Side-chain swaps in a minibinder against an ABM domain-containing protein from Nocardioidaceae

The target is an ABM domain-containing protein from Nocardioidaceae.

Target sequence: MRVSGDPRAVEAFDAATLQGVADRGKAAGAIRHRFFTNGGEVLVIDEWPDRESFQAFFESETDIANVMAAAGATSPPTIEFWDRMDVSESINWD

Starting binder: QNRNDRKIPIEINGKIYEETAAQLFKRALSTKDPEEKKALIDGLQKLHDEYRALGDQASALVASLFRMMAEAQ

The predicted pose of the binder on its target:
Amino acid sequence: MRVSGDPRAVEAFDAATLQGVADRGKAAGAIRHRFFTNGGEVLVIDEWPDRESFQAFFESETDIANVMAAAGATSPPTIEFWDRMDVSESINWD
Amino acid sequence: QNRNDRKIPIEINGKIYEETAAQLFKRALSTKDPEEKKALIDGLQKLHDEYRALGDQASALVASLFRMMAEAQ
């Protein structure tokens, strides 16, 4: 998910609340979750077992909406679904 | 690209507006009329349902995000 918003507002958002969302996401089946920025946008890269498990979590989690509101997101975020490729080479990313 | 640009007709006091999810959300935040706010939030839910029916899950999620943000106000 990519959002035109203030990365500093996301970084300054309550850390216990952000960690709670991440922990509940993991309990709901999330495999990977990371935040990135280019200075003017927030990029979140997740891996989930399927789109429906992500959708159910995303739609149940009001703290995600609160973080987005704090970032000043009034434009539609970009959400893209990508399939994981089975490529033989890898470097572990944790 | 995920573009949430579908418009939905919404009726408020007999008047019909055609607006996107972002437009409905912005109106819901600025309105002082509780009936208008509820109608705008219901419009966001309807857009979500239409995007789900179209198989556009990304746009459906954006509509749901805007609905939840509007309800939190």

All structures and binding outcomes here are predictions, with no affinity measurements behind them.

Variant 1. Gln57Thr alters helix 3 of the starting binder, which the model cannot place reliably, so Gln57 has no defined partners. The ranking is essentially unchanged, and the starting binder remains the parent, the design on which further swaps are made. Thr57 lies against target Gln55 and Phe81, but these contacts bring no evident advantage.

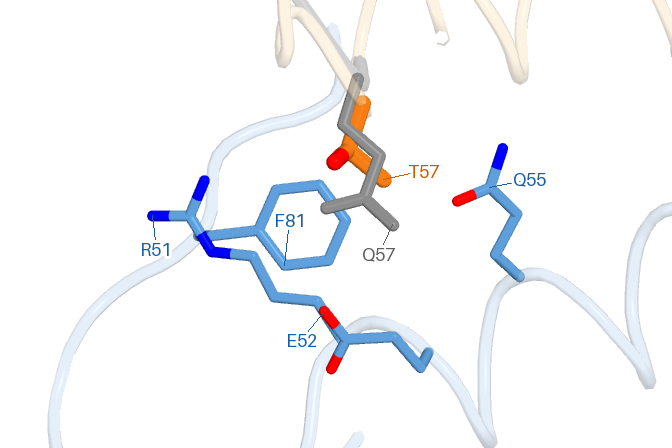
Gln57Thr near target Arg51, Glu52, Gln55 and Phe81, with the old side chain gray, the new one orange and target residues blue. These views use one predicted model apiece and draw its polar contacts as dashes; the text goes by what most predictions agree on, which may be fewer bonds.

Variant 2. Gln1Glu/Val62Phe changes the N-terminal loop and helix 3, where neither original residue has assignable contacts. The calculation disfavors the pair. The binding mode remains uncertain, so neither the added charge nor the larger side chain can be singled out.

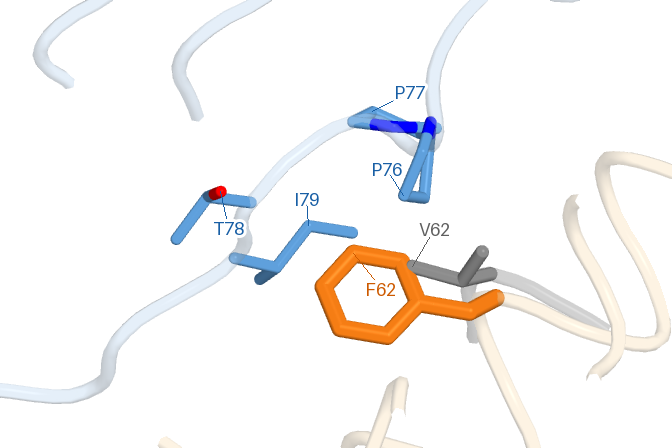
Val62Phe with target Pro76, Pro77, Thr78 and Ile79.

Variant 3. Ala72Ile enlarges a residue at the end of helix 3 that has no established partner. This variant ranks higher and becomes the parent. The binder now takes a defined position, with Ile72 against target Ala65 and Asn66. A larger hydrophobic side chain probably anchors the helix end on a surface that alanine is too short to cover.

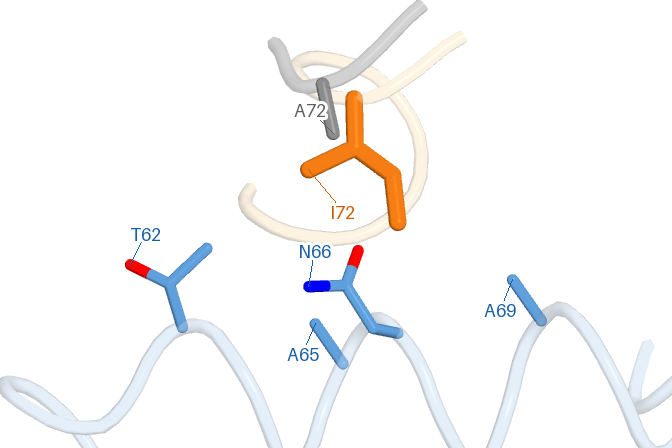
Ala72Ile with target Thr62, Ala65, Asn66 and Ala69.

Variant 4. Arg52Ile replaces a helix 2 residue that only grazes target Gln55. The model finds little difference, and the parent is retained. Ile52 is just as peripheral, although binder Leu61 gains contact with target Ile79. Hydrophobicity seems to add little where the side chain hardly reaches the target.

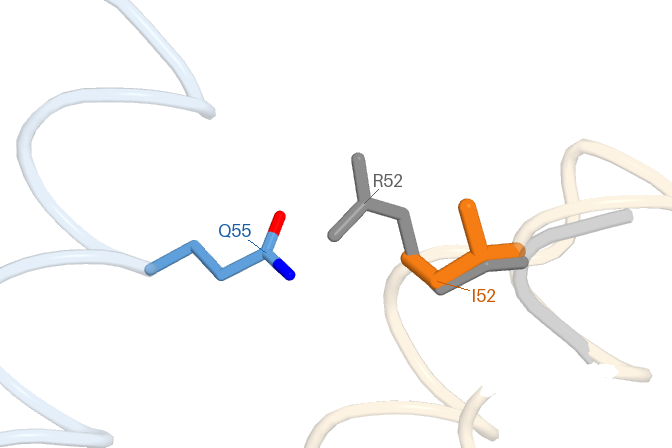
Arg52Ile beside target Gln55.

Variant 5. Leu61Met changes a helix 3 residue seated among target Phe54, Gln55, Phe58, Glu59 and Phe81. By the model, the variant is more likely to bind, and it is carried forward. Met61 exchanges target Phe81 for Ile79 and keeps the other partners. Binder Arg52 gains a salt bridge to target Glu59, and binder Val62 meets target Pro76. Meanwhile, binder Gln57 and Ala58 leave target Phe81, and binder Ser64 loses its hydrogen bond to target Glu59. Flexible, unbranched methionine may fit this aromatic pocket better and let the helix settle differently.

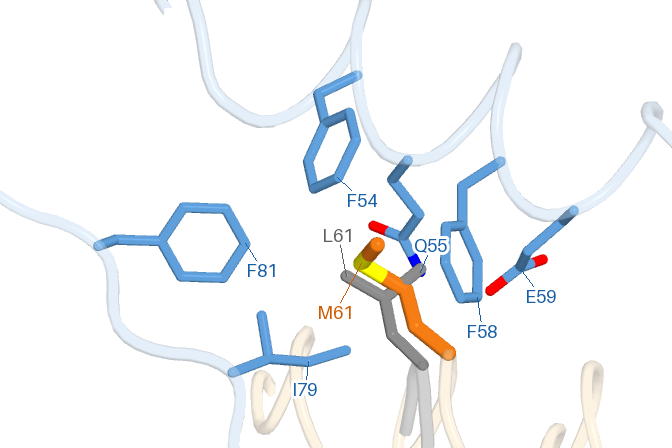
Leu61Met among target Phe54, Gln55, Phe58, Glu59, Ile79 and Phe81.

Variant 6. Ser64Arg puts a positive charge on helix 3, where serine rests against target Glu59. It ranks lower than the parent. Arg64 keeps that contact and hydrogen-bonds to the glutamate's backbone, but forms no salt bridge. The contacts do not explain the decline, though confining a long, charged side chain without pairing its charge could be costly.

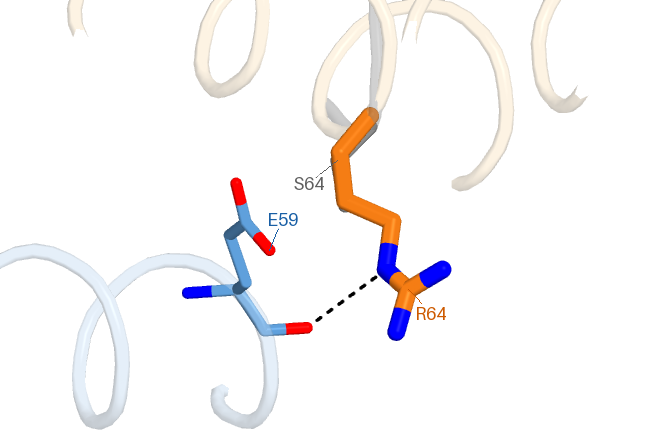
Ser64Arg beside target Glu59.

Variant 7. Asn4Leu/Ser64Arg combines a swap at a loop residue lacking steady target contact with the same replacement of the serine beside target Glu59. The pair ranks level with the parent and is not kept. Leu4 reaches target Pro76, Arg64 behaves as before, and binder Phe66 shifts contact from target Thr74 to Pro77. Since Ser64Arg alone is disfavored on this parent, the leucine may offset it through nonpolar contact with the proline ring.

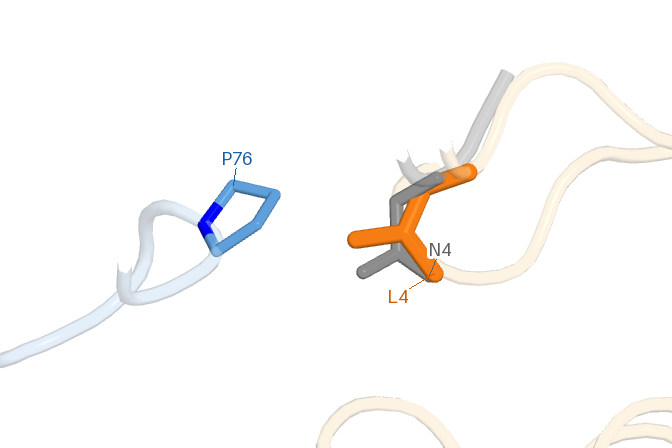
Asn4Leu beside target Pro76.

Variant 8. Val62Ile lengthens a helix 3 side chain lying on target Pro76 and Pro77. The calculation has no clear preference, so valine stays. Ile62 additionally reaches target Ile79, while binder Phe66 loses target Thr74. The gain and loss may cancel, and either branched aliphatic residue appears to suit this nonpolar stretch.

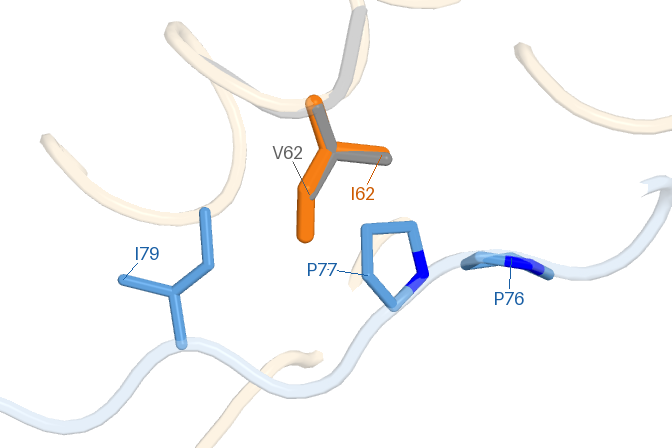
Val62Ile with target Pro76, Pro77 and Ile79.

Variant 9. Arg52Asn/Phe66Leu replaces the helix 2 arginine paired with target Glu59 and a helix 3 ring resting on target Thr74 and Pro76. The calculation favors this variant, which becomes the parent. Asn52 hydrogen-bonds to target Gln55, and Leu66 retains only target Pro76. Binder Ala58 regains target Phe81, whereas binder Met61 loses target Glu59 and binder Met69 loses target Ala69. Smaller side chains may allow better seating, but neither swap is tested alone. The salt bridge is apparently dispensable in this combination.

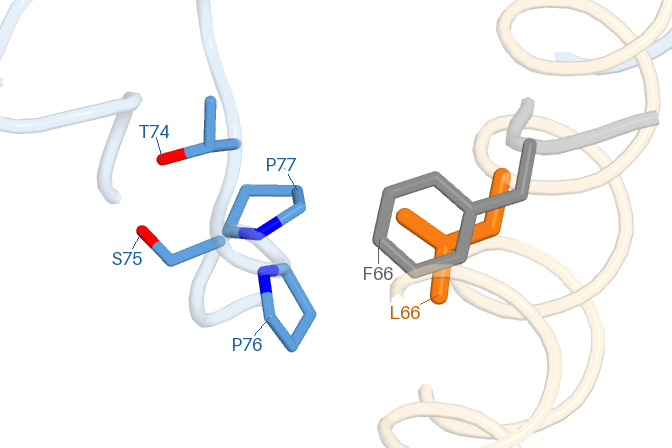
Phe66Leu with target Thr74, Ser75, Pro76 and Pro77.

Variant 10. Ala58Arg/Ala60Val alters two helix 3 alanines, the first touching target Ile79 and Phe81 and the second only brushing target Gln55 and Glu59. The variant ranks far lower, and the model no longer places it reliably. Arginine may be too large and polar for the hydrophobic patch, or valine may crowd its surroundings. This pair cannot distinguish the two explanations.

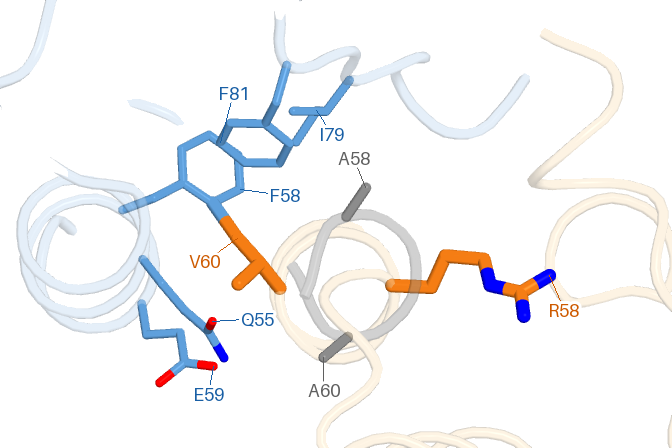
Ala58Arg/Ala60Val with target Gln55, Phe58, Glu59, Ile79 and Phe81.

Variant 11. Ser64Arg is made on the current parent, where serine still lies against target Glu59. The model judges it less likely to bind. Arg64 touches the glutamate without the earlier backbone hydrogen bond, and binder Met61 regains contact with that same residue. Again no salt bridge forms, suggesting that a nearby opposite charge is not enough to make arginine useful.

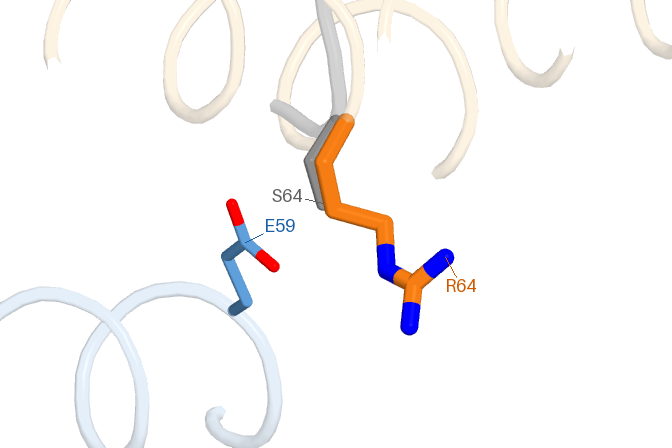
Ser64Arg on the current parent, beside target Glu59.

Variant 12. Gln57Thr/Ser64Arg replaces the glutamine that contacts target Arg51 and hydrogen-bonds to target Gln55, along with the serine next to target Glu59. The combination is disfavored. Thr57 touches target Gln55 and Phe81 but gives up the hydrogen bond and the Arg51 contact. Arg64 stays on target Glu59, binder Met61 regains that residue, and binder Met69 loses target Ala73. Ser64Arg alone gives a comparable decline, so threonine offers no rescue but is not shown to be harmful.

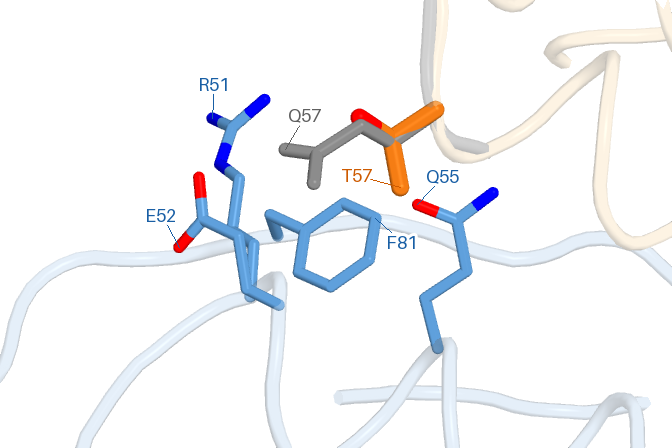
Gln57Thr on the current parent, with target Arg51, Glu52, Gln55 and Phe81.

Variant 13. Ala60Val is made alone, at the alanine in glancing contact with target Gln55 and Glu59. The variant is much less likely to bind, by the model, and has no dependable placement. This swap could therefore account for variant 10, leaving the effect of Arg58 unknown. The sparse contacts of alanine do not explain so large a drop. Valine's β-branch may crowd neighboring residues or weaken the helix immediately before binder Met61.

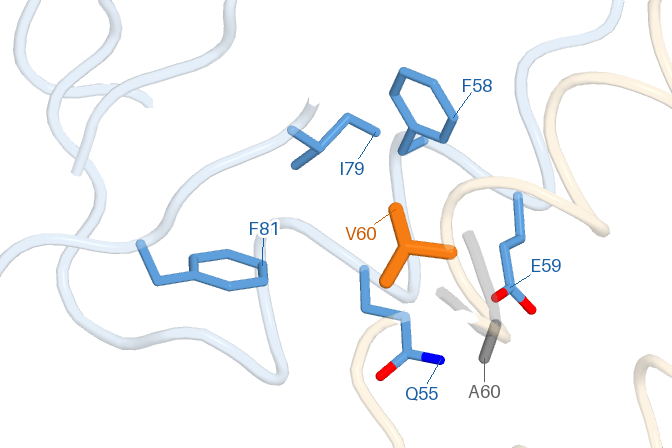
Ala60Val laid onto the parent's pose, with target Gln55, Phe58, Glu59, Ile79 and Phe81.

Variant 14. Leu29Ala/Leu65Met changes a helix 1 leucine on target Thr74 and a helix 3 leucine among target Phe58, Ile64, Ala65, Met68 and Pro77. The calculation strongly disfavors the pair. Ala29 makes no steady contact, and Met65 loses target Met68 and Pro77, while binder Met61 picks up target Glu59. Reduced hydrophobic coverage is a likely cause, although the loss cannot be divided between the two sites.

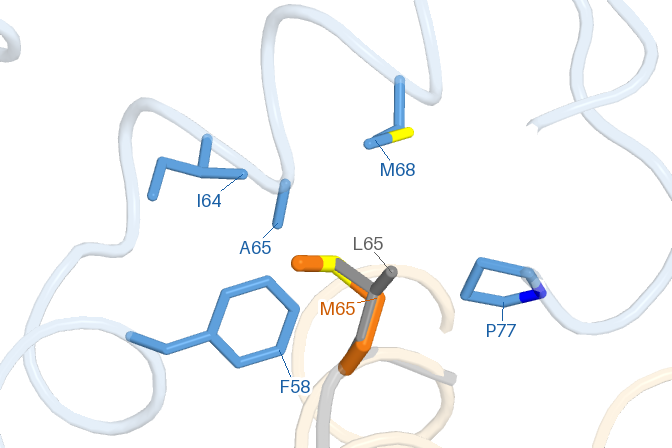
Leu65Met among target Phe58, Ile64, Ala65, Met68 and Pro77.

Variant 15. Leu29Asn/Met61Tyr replaces the leucine on target Thr74 and the methionine now surrounded by target Phe54, Gln55, Phe58, Ile79 and Phe81. It ranks far below the parent, with no reliable binding mode. Asparagine removes a nonpolar surface, and tyrosine brings a rigid ring and a hydroxyl to a pocket that accepts aliphatic chains. Either could be responsible.

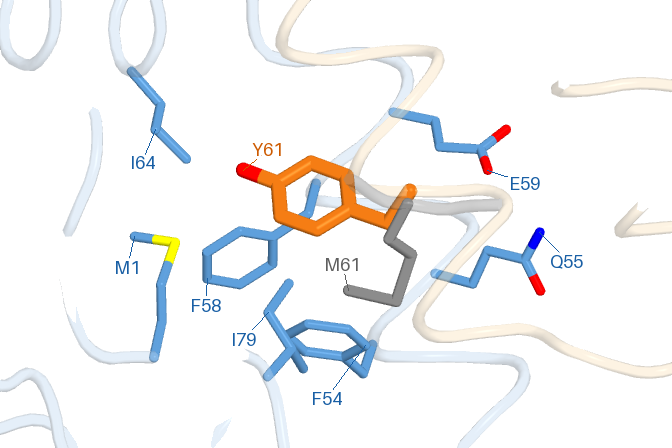
Met61Tyr with target Met1, Phe54, Gln55, Phe58, Glu59, Ile64 and Ile79.

Variant 16. Met61Asn changes only the methionine in that largely aromatic pocket. Binding becomes far less likely by the model, which cannot settle on a placement. A short polar amide probably leaves the pocket underfilled and finds few hydrogen-bond partners there. This single swap supports a central role for binder position 61.

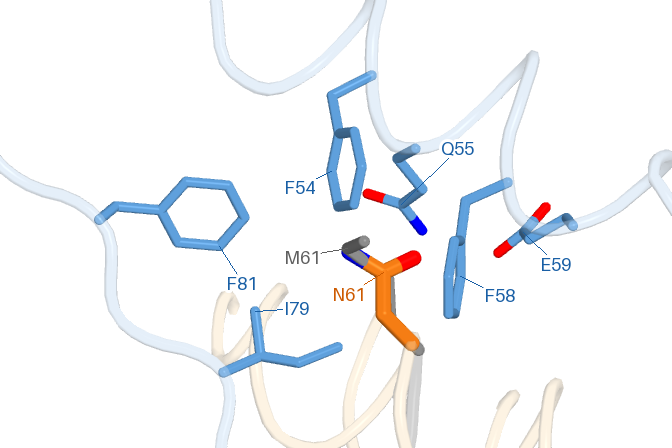
Met61Asn among target Phe54, Gln55, Phe58, Glu59, Ile79 and Phe81.

Variant 17. Ala22Gly removes a helix 1 methyl group that touches target Pro76. The ranking hardly moves, and the parent stands. Gly22 barely reaches the proline, suggesting that this contact contributes little, perhaps because binder Leu66 also covers that ring.

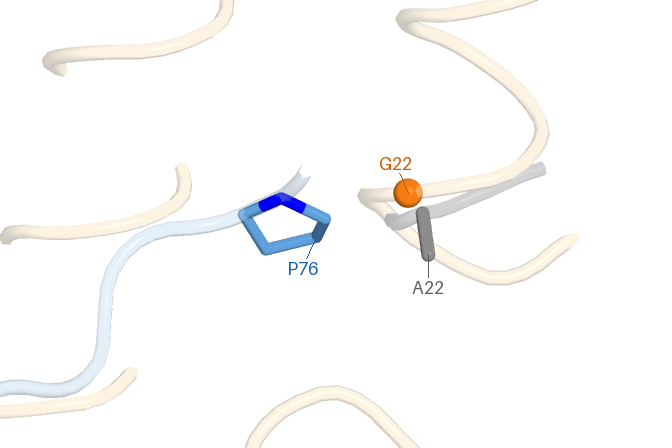
Ala22Gly beside target Pro76.

Variant 18. Phe25Ile replaces the helix 1 aromatic residue that rests on target Thr74. The variant is heavily disfavored. Ile25 has no steady target contact, the binder shifts position, and binder Met69 loses target Ala73. The ring probably supplies reach and a broad face that hold the binder against this loop, which hydrophobicity alone does not reproduce.

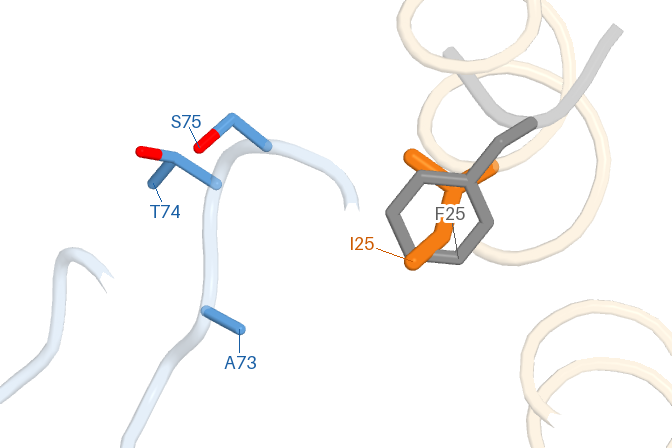
Phe25Ile with target Ala73, Thr74 and Ser75.

The best design overall is variant 9, carrying Arg52Asn/Leu61Met/Phe66Leu/Ala72Ile. It ranks far higher than the starting binder, and its interface is predicted with confidence.

Final binder: QNRNDRKIPIEINGKIYEETAAQLFKRALSTKDPEEKKALIDGLQKLHDEYNALGDQASAMVASLLRMMAEIQ

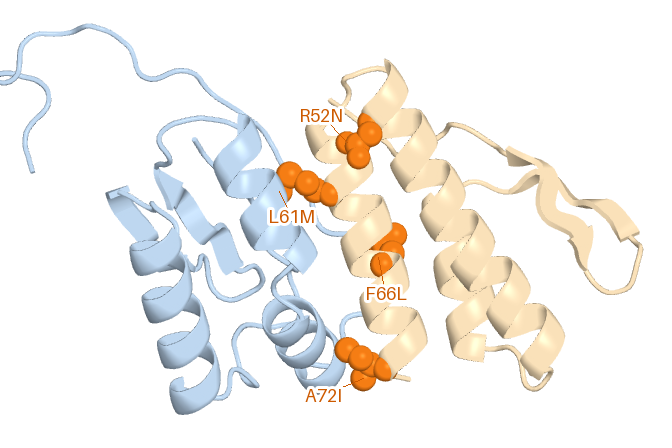
The final complex, with the target pale blue, the binder pale orange and side chains that differ from the start shown as orange spheres.

The predictions favor a mainly hydrophobic interface carried by binder helix 3. Position 61 calls for a flexible nonpolar side chain among target Phe54, Phe58, Ile79 and Phe81, with methionine preferred to leucine. Position 72 benefits from isoleucine against target Ala65 and Asn66, and position 62 accepts valine or isoleucine near target Pro77. Binder Leu65 covers the patch around target Phe58, Ile64 and Met68, while binder Phe25 and Leu29 meet target Thr74 from helix 1. The evidence for phenylalanine is direct, whereas the two leucines are changed only in paired swaps.

At the polar edge, the favored design hydrogen-bonds to target Gln55 through binder Asn52 and Gln57, and to target Glu59 through binder His48. Asn52 is supported only together with Leu66, and His48 is untested. The calculations favor keeping alanine at binder position 60 and serine at 64. They argue against valine at 60, asparagine at 61, isoleucine at 25 and arginine at 64, despite the acidic target residue beside that last position.